Engineer: How does a nanobody grip a surface where aromatic and aliphatic side chains, which favor burial, lie beside acids and polar loops that need water or hydrogen-bond partners? That is the problem posed by this site on Glr2060, a protein from the Terrabacteria group.

The target sequence is: MANPTVERFMQTLQHTEQSGDVESLVNLFAEDAELSNLVLTEPLRGLAGARQFWSDYLGAFGQIRSHFERAIAADNAAVLEWVSEGKLHSGEPIRYRGVSILEIEGDRVRRFRSYYDSAAFSLK

The starting nanobody is: QVQLQESGGGLVQPGGSLRLSCAASGFTFNTIEDSWVRQAPGEGREWVSSISLRSGSIYYADSVKGRFTIARDNVKNTLYLLMDSLKSDDTAVYYCARLTLNGFLHPSWGQGTQVTVSS

Co-folded model of the target and the binder:
């Protein structure tokens, strides 16, 4: 059975993608959260870091929707396999896939890391 | 890391023209798409125009098509928005945005430049 915090994260991310409501997603993170992706040598930290991370994410796209294909959960961690589809601001279609690793403390996400196939963004 | 700085805004009468500039530092990054986005007081951000380097295509919002022209100068690493036939509805803060791939997809935003069209 998946951790309730992990399920809430997935649902809230999808809500944020549809509505632009970044604050609901930020509120799932711990006050000392760390967020990173493939290239960041230093993670973004805290609720301000979470706000920046998710605002940048939404800002990269004109429209984006994520579909979680699988959640592999342990007591305090999860791996989420996803495909994201949408459009760049120009309207050009984009589809890419990746994996996110969540570490949970209590009912909050303490650490979030994402890894994805950047070839989807390369020049054609 | 790309840093963006807009300039060229100002007060103009309806029917007038302005050229906005967005200077970018950090020339060596792979740019995927450059865009102009605007935000009127009390409103959300509205996409205006983009140049896609993935496809080579240029795109405009219907509200500005035929009046605005987006251009890049790769030598100066500068994005332009040439605005003609300005209307009061064009009053907004204009932001440039650059989407780059440097190991990951990264949007950079400028601080904005104010355009005011008043009669």
């Amino acid at each position: 059975m998946a951790n309730p915090t992990v399920e809430r994260f997935m649902q809230t991310l999808q809500h944020t993608e549809q509505s632009g409501d970044v604050e609901s997603l930020v509120n799932l993170f711990a006050e000392d959260a760390e967020l990173s992706n493939l290239v960041l040598t230093e993670p973004l930290r805290g609720l301000a870091g979470a706000r920046q991370f998710w605002s940048d994410y939404l800002g990269a796209f004109g429209q984006i929707r994520s579909h979680f294909e699988r959640a592999i959960a342990a007591d305090n961690a999860a791996v989420l396999e996803w495909v994201s589809e949408g459009k760049l601001h120009s309207g050009e279609p984009i589809r890419y896939r990746g994996v996110s690793i969540l570490e949970i403390e209590g009912d909050r996400v303490r650490r979030f890391r994402s890894y994805y196939d950047s070839a989807a963004f390369s020049l054609k | 890391q790309v840093q963006l700085q807009e300039s060229g805004g100002g007060l103009v009468q309806p029917g007038g023209s302005l050229r906005l500039s967005c200077a970018a530092s950090g020339f060596t990054f792979n740019t995927i798409e450059d865009s102009w986005v605007r935000q009127a007081p009390g409103e959300g951000r509205e996409w205006v125009s983009s140049i896609s380097l993935r496809s080579g295509s240029i795109y405009y919002a219907d509200s500005v098509k035929g009046r605005f022209t987006i251009a890049r100068d790769n030598v100066k690493n500068t994005l332009y928005l040439l605005m003609d036939s300005l209307k009061s509805d064009d009053t907004a803060v204009y932001y440039c945005a650059r989407l780059t791939l440097n190991g990951f997809l990264h949007p950079s935003w400028g601080q904005g430049t104010q355009v005011t069209v008043s009669s």

Analyst: Every structure and binding outcome here is predicted by computation, and none is measured. Numbering runs sequentially along each chain, without an antibody scheme. In the starting model, the binder's Glu33, framework Trp47 and CDR2 gather around the target loop from Leu88 to Glu92, while CDR3 reaches target Ala60, Phe61 and Phe121. This design is the current lead.

Engineer: What does F29S/I58T/P107I do?

Analyst: It is predicted to destabilize the complex. Binder Phe29 in CDR1 and Ile58 in CDR2 have no steady target contact, whereas Pro107 in CDR3 rests against target Asp56, Gly59 and Ala60. The mutant cannot be placed reliably, so no single edit can be blamed.

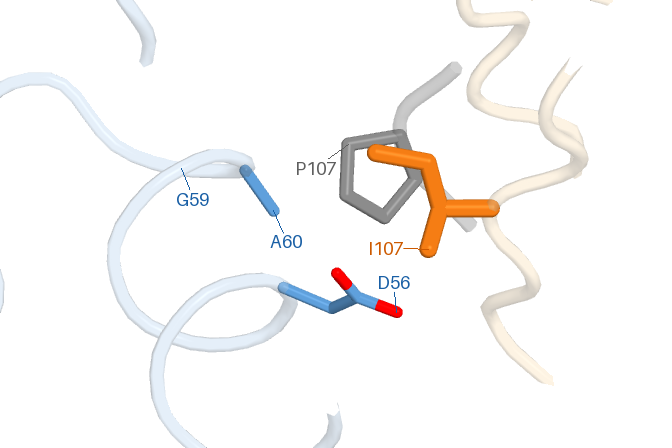
P107I is shown with the old side chain in gray, the new one in orange, and target Asp56, Gly59 and Ala60 in blue. Dashes in these pictures mark polar contacts in a single prediction; the discussion ignores those that don't recur across predictions.

Engineer: And S50M/L105I/H106W?

Analyst: Expect reduced affinity. Binder Ser50 sits against target Ser90, binder Leu105 against target Ala60, Phe61 and Phe121, and binder His106 grazes target Asp56. Two larger side chains and a shifted branch point may fit poorly, though the mutant's position is too uncertain to tell.

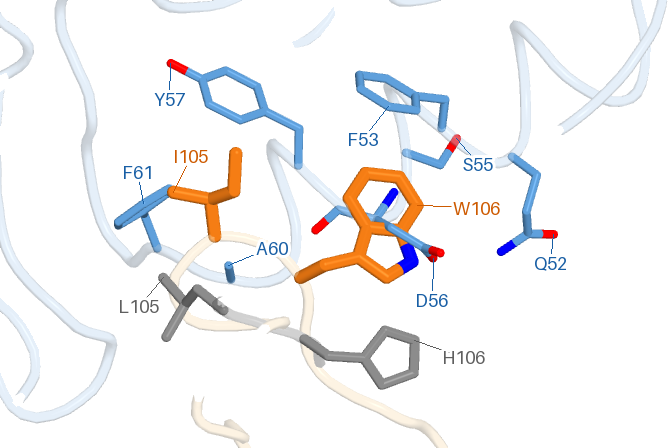
L105I and H106W are laid onto the earlier pose, near target Asp56, Tyr57, Ala60 and Phe61.

Engineer: How about E33Y/L53W/N102G?

Analyst: That is predicted to destabilize the complex severely. Binder Glu33 hydrogen-bonds to the backbone of target His89 and Ser90, and to the Ser90 side chain, while the other two positions only brush the target. No dependable pose emerges, but losing that carboxylate is a plausible cause.

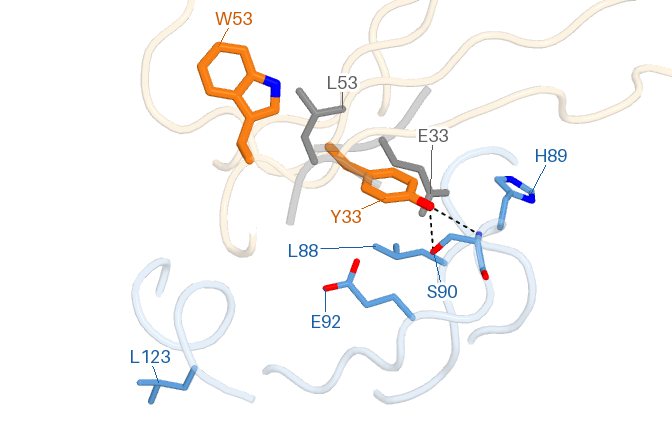
E33Y and L53W appear with target Leu88, His89, Ser90, Glu92 and Leu123.

Engineer: What happens with R54Y/F104L?

Analyst: The pair is expected to reduce affinity. Binder Arg54 in CDR2 forms a salt bridge with target Glu92, which tyrosine cannot reproduce, and binder Phe104 in CDR3 leans on target Asn37 and Val39. With the new arrangement unresolved, either edit could be responsible.

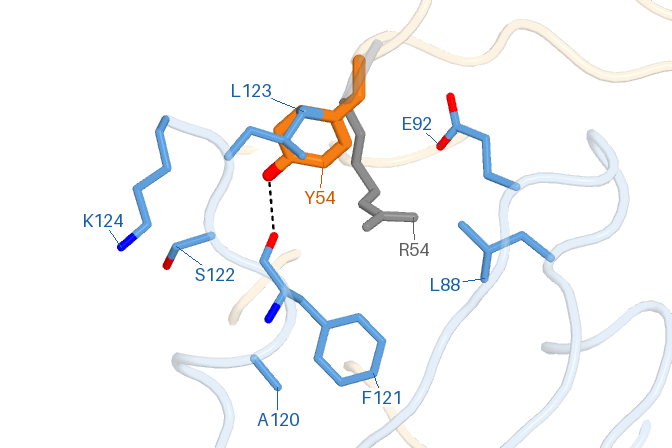
R54Y is drawn beside target Glu92, Phe121, Leu123 and Lys124.

Engineer: And S50T/S52H/L105M?

Analyst: A destabilized complex is predicted, with no clear binding geometry. The binder's two small CDR2 serines meet the target loop, Ser50 touching its Ser90 and Ser52 hydrogen-bonding to its Glu92. Larger residues might crowd that loop, and flexible methionine might replace binder Leu105 imperfectly.

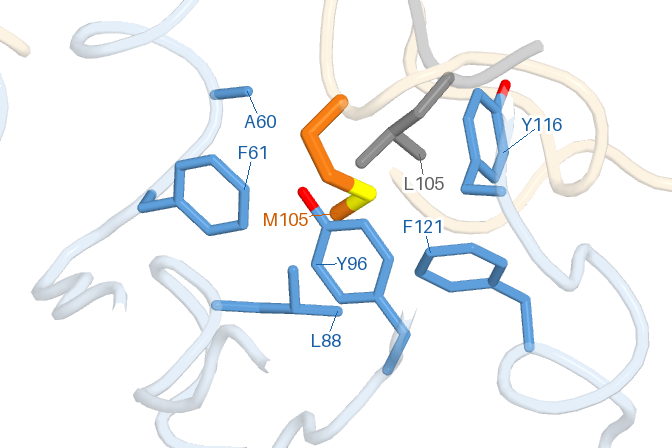
L105M is shown among target Ala60, Phe61, Tyr96, Tyr116 and Phe121.

Engineer: What about L99W/N102V/G103W, all in CDR3?

Analyst: These are expected to reduce affinity. Binder Leu99 contacts target Ala60, and binder Asn102 and Gly103 skim target Val39. Two tryptophans add considerable bulk, and losing glycine restricts the backbone, but there is no trustworthy pose to confirm either explanation.

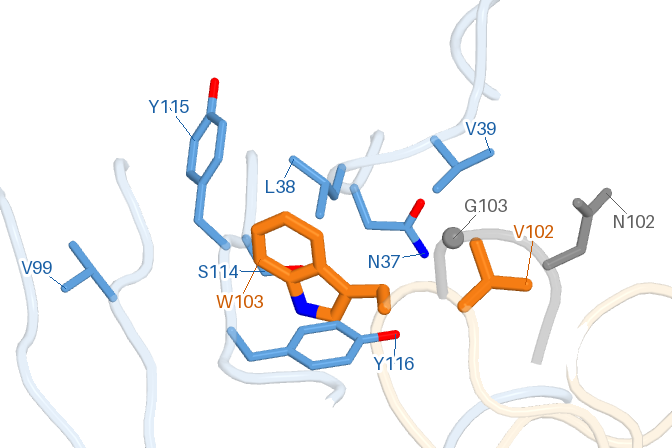
G103W and N102V are laid onto the earlier pose, near target Asn37, Val39 and Tyr116.

Engineer: How does I32V/P107I fare?

Analyst: Predicted affinity is essentially unchanged, and the current lead stays. In CDR1, valine brushes target Leu88 and Phe121 as isoleucine does. Binder Ile107 keeps proline's contact with target Gly59 but loses Asp56 and Ala60, apparently at little cost in this background.

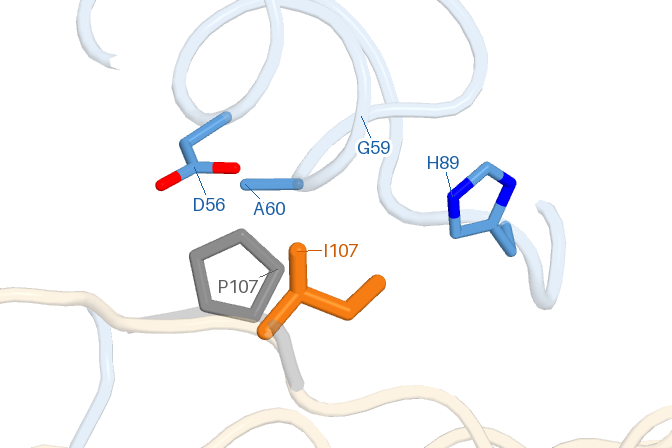
P107I appears beside target Asp56, Gly59, Ala60 and His89.

Engineer: And E33D/L101F/P107I?

Analyst: This mutant is predicted to destabilize the complex, and its placement is uncertain. Since P107I seems tolerated alongside I32V, suspicion falls on the other edits. Aspartate may be too short for binder Glu33's hydrogen bonds, or phenylalanine may fit poorly where binder Leu101 grazes target Ser118 and Ser122.

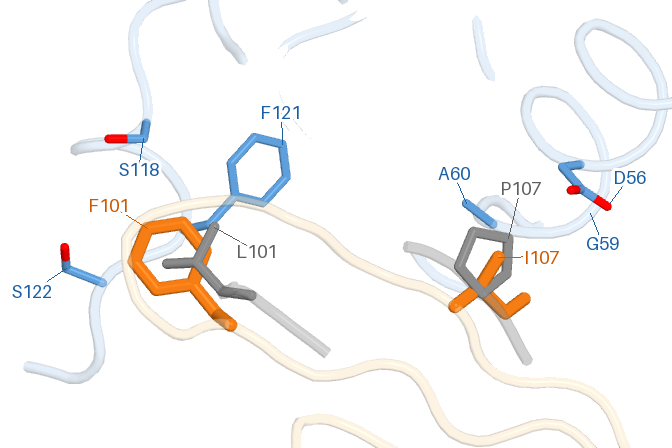
L101F and P107I are drawn with target Asp56, Ala60, Ser118 and Phe121.

Engineer: What comes of N102D/F104L?

Analyst: It is expected to enhance affinity greatly, and it becomes the current lead. Where binder Phe104 meets target Asn37 and Val39, Leu104 lies against target Tyr116 and Phe121, whose rings suit an aliphatic side chain. Binder Asp102, like the asparagine, only skims target Val39. Elsewhere, binder Trp47 gains contact with target Gly59 and a hydrogen bond to His89, while binder Tyr59 lets go of target Glu92. The leucine's packing is an attractive explanation, but the two edits are not separated.

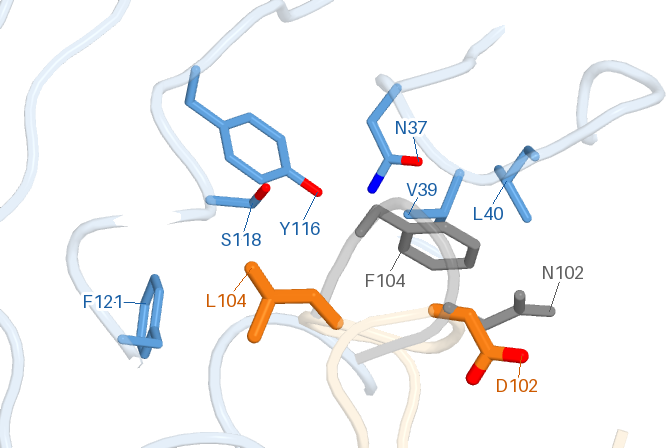
F104L and N102D are shown with target Asn37, Val39, Tyr116 and Phe121.

Engineer: From there, what does S57A/I58T/T100V do?

Analyst: Strong destabilization is predicted, without a reliable pose. Binder Ser57 and Ile58 hardly reach target Ser90, and binder Thr100 has no steady target partner, so the contacts do not explain this result.

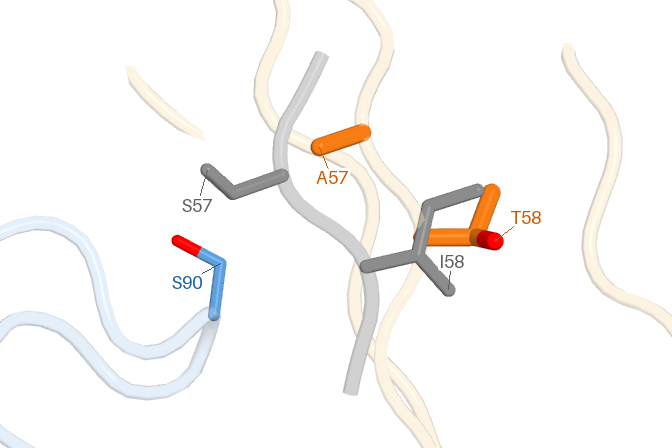
S57A and I58T are laid onto the earlier pose beside target Ser90.

Engineer: And I51V/G103N/L105H?

Analyst: That is predicted to stabilize the complex substantially, so all three edits join the current lead. Binder His105 keeps leucine's contacts with target Tyr57, Phe61 and Tyr116. It adds packing and a hydrogen bond with target Tyr96, plus a backbone-to-backbone hydrogen bond with target Tyr57. A flat, polar ring plausibly suits a pocket lined with tyrosines. Binder positions 51 and 103 remain peripheral, though they may contribute indirectly. Packing also appears between binder Ile32, Arg54 and Leu101 and target Leu88, Leu123 and Ser118, respectively.

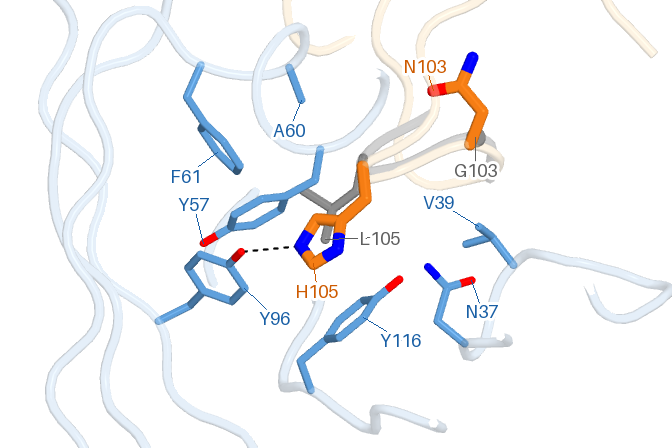
L105H and G103N appear with target Val39, Tyr57, Phe61, Tyr96 and Tyr116.

Engineer: What about L104F/H105L, restoring two starting residues?

Analyst: The reversal is expected to reduce affinity. Binder Phe104 reaches target Phe61 and Tyr96 while giving up Ser118. Binder Leu105 keeps the backbone bond to target Tyr57 but loses Tyr96 and Tyr116. Extra aromatic packing seemingly fails to replace what histidine provides.

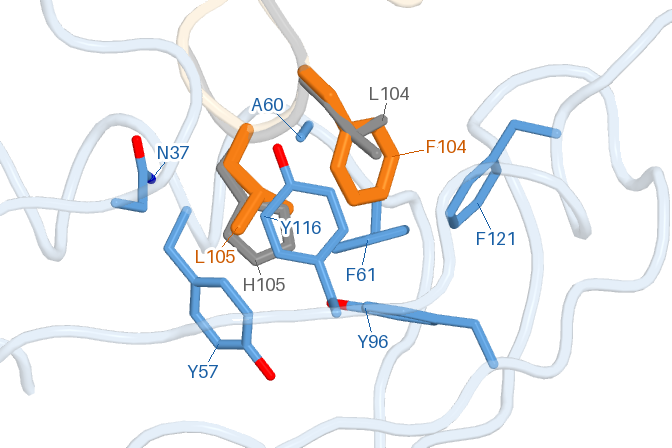
H105L and L104F are drawn among target Tyr57, Phe61, Tyr96, Tyr116 and Phe121.

Engineer: And V51I/H105L/P107I?

Analyst: The prediction is a greatly destabilized complex with no settled geometry. Binder Val51 scarcely meets the target, but the other edits remove histidine's hydrogen bond to target Tyr96 and the proline lying against target Asp56 and Ala60. The earlier tolerance of P107I may not carry over to this background.

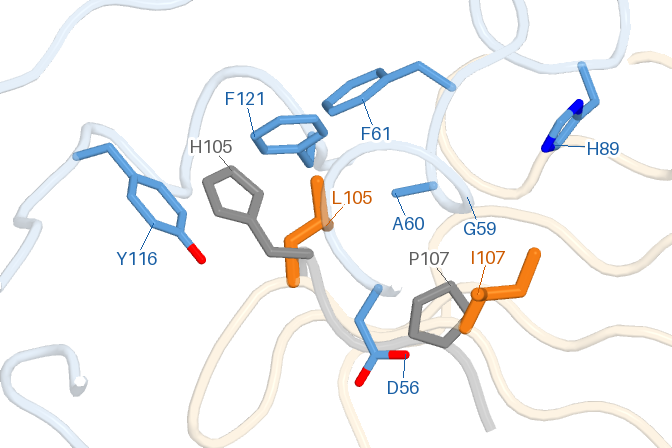
H105L and P107I are shown near target Asp56, Ala60, Phe61 and Tyr116.

Engineer: How does S50T/R54F compare?

Analyst: It is expected to reduce affinity sharply. In the current lead, binder Arg54 pairs with target Glu92, hydrogen-bonds to the Ala120 backbone and lies along Phe121 and Leu123. Phenylalanine could supply only the packing. Threonine might also crowd target His89 and Ser90, although the mutant's own contacts are uncertain.

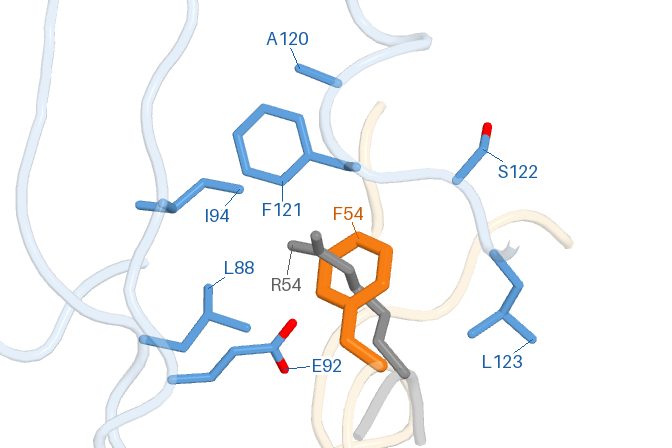
R54F is laid onto the earlier pose, near target Glu92, Ala120, Phe121 and Leu123.

Engineer: What does Y59L/L101F give?

Analyst: A marked destabilization is predicted. Binder Leu59 keeps target Ser90 and adds Gly91, while binder Phe101 keeps target Ser118 and Phe121 and adds Ser122. Binder Trp47 loses target Gly59, but the contacts do not readily explain so large a drop. Touching more residues need not mean fitting better.

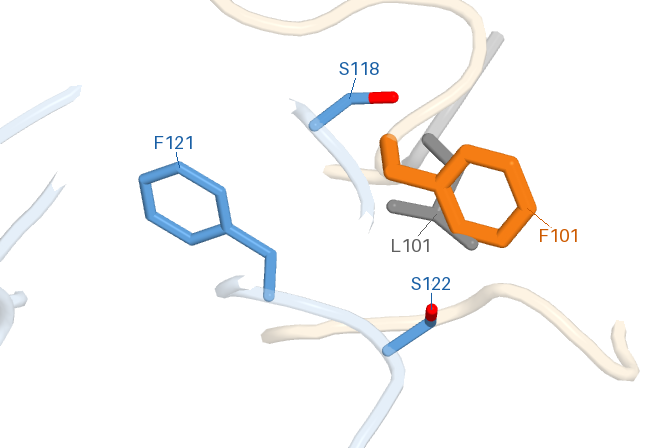
L101F appears beside target Ser118, Phe121 and Ser122.

Engineer: And Y59T/H106V?

Analyst: Expect much reduced affinity. In the current lead, binder His106 hydrogen-bonds to target Asn37 and Asp56 and nestles against Leu40 and Phe53. Valine offers only nonpolar contact with target Val39 and Leu40. Binder Thr59 gains a hydrogen bond to the target's His89 backbone, yet binder Trp47 again loses target Gly59. The missing histidine bonds may matter, as may the tyrosine ring.

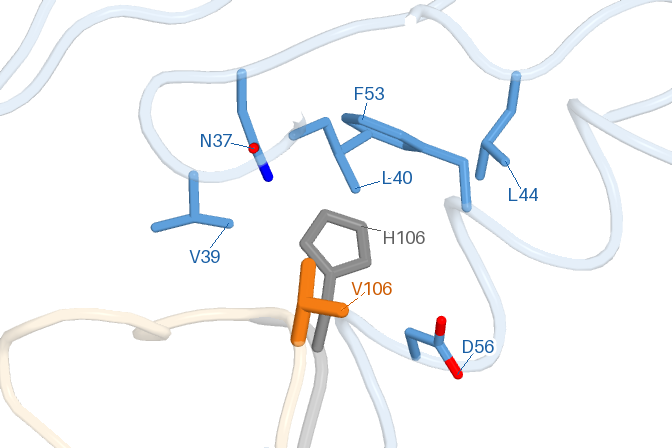
H106V is drawn with target Asn37, Val39, Leu40, Phe53 and Asp56.

Engineer: What about V51N/P107S?

Analyst: This pair is predicted to destabilize the complex heavily. Binder Ser107 gains hydrogen bonds to the backbone of target Gly59 and Ala60 but loses proline's contact with Asp56, and binder Asn51 has no steady partner. Binder Ile32, Trp47 and Ser50 each lose some packing. Perhaps the serine loosens CDR3, or the polar asparagine unsettles CDR2.

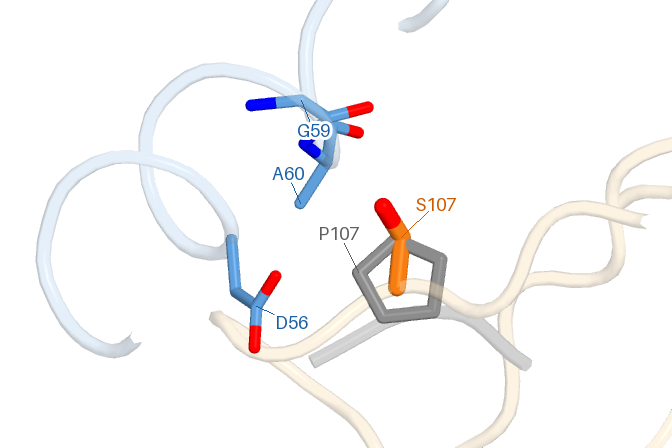
P107S is shown beside target Asp56, Gly59 and Ala60.

Engineer: And S50Q/S55N/D102Y?

Analyst: Those edits are expected to reduce affinity steeply. Binder Ser50 fits against target His89 and Ser90, binder Ser55 hydrogen-bonds to target Glu92, and binder Asp102 grazes target Val39. Every replacement is larger, so crowding is possible, but the mutant has no credible placement to show it.

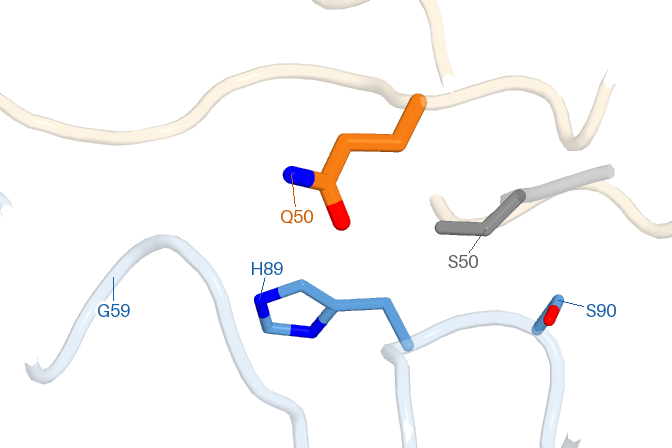
S50Q appears with target Gly59, His89 and Ser90.

Engineer: Which design comes out best overall?

Analyst: The one carrying I51V/N102D/G103N/F104L/L105H. Its interface is confidently modelled, and the edits together are expected to enhance affinity greatly over the start.

Its sequence is: QVQLQESGGGLVQPGGSLRLSCAASGFTFNTIEDSWVRQAPGEGREWVSSVSLRSGSIYYADSVKGRFTIARDNVKNTLYLLMDSLKSDDTAVYYCARLTLDNLHHPSWGQGTQVTVSS

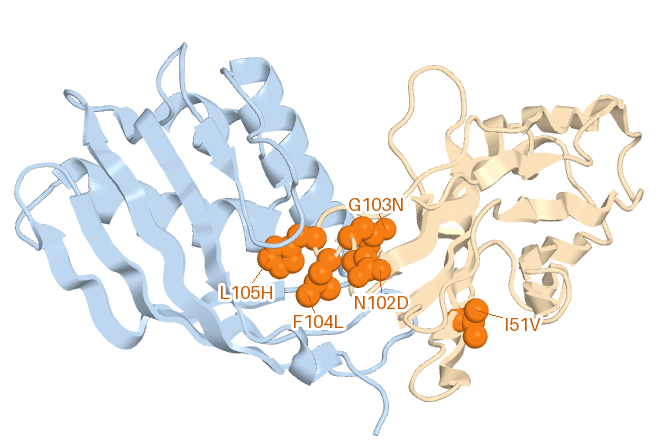
The whole final complex shows the target in pale blue and the binder in pale orange, with side chains that differ from the start as orange spheres.

Engineer: So what does this target want from a binder?

Analyst: The predictions favor a CDR3 that combines packing with hydrogen bonds. That means leucines at binder positions 101 and 104 against target Ser118 and Phe121, histidine at 105 in the aromatic pocket bonding to target Tyr96, histidine at 106 bridging target Asn37 and Asp56, and proline at 107. At the target's Leu88 to Glu92 loop, they favor binder Glu33 as a hydrogen-bond acceptor, Arg54 for the salt bridge, small serines at 50, 52 and 55, and aromatic Trp47 and Tyr59 alongside.

They disfavor enlarging those serines, removing the charges at binder positions 33 and 54, adding very bulky rings to CDR3, or replacing either histidine with a nonpolar residue. Because every mutant combines edits, each of these preferences remains an inference.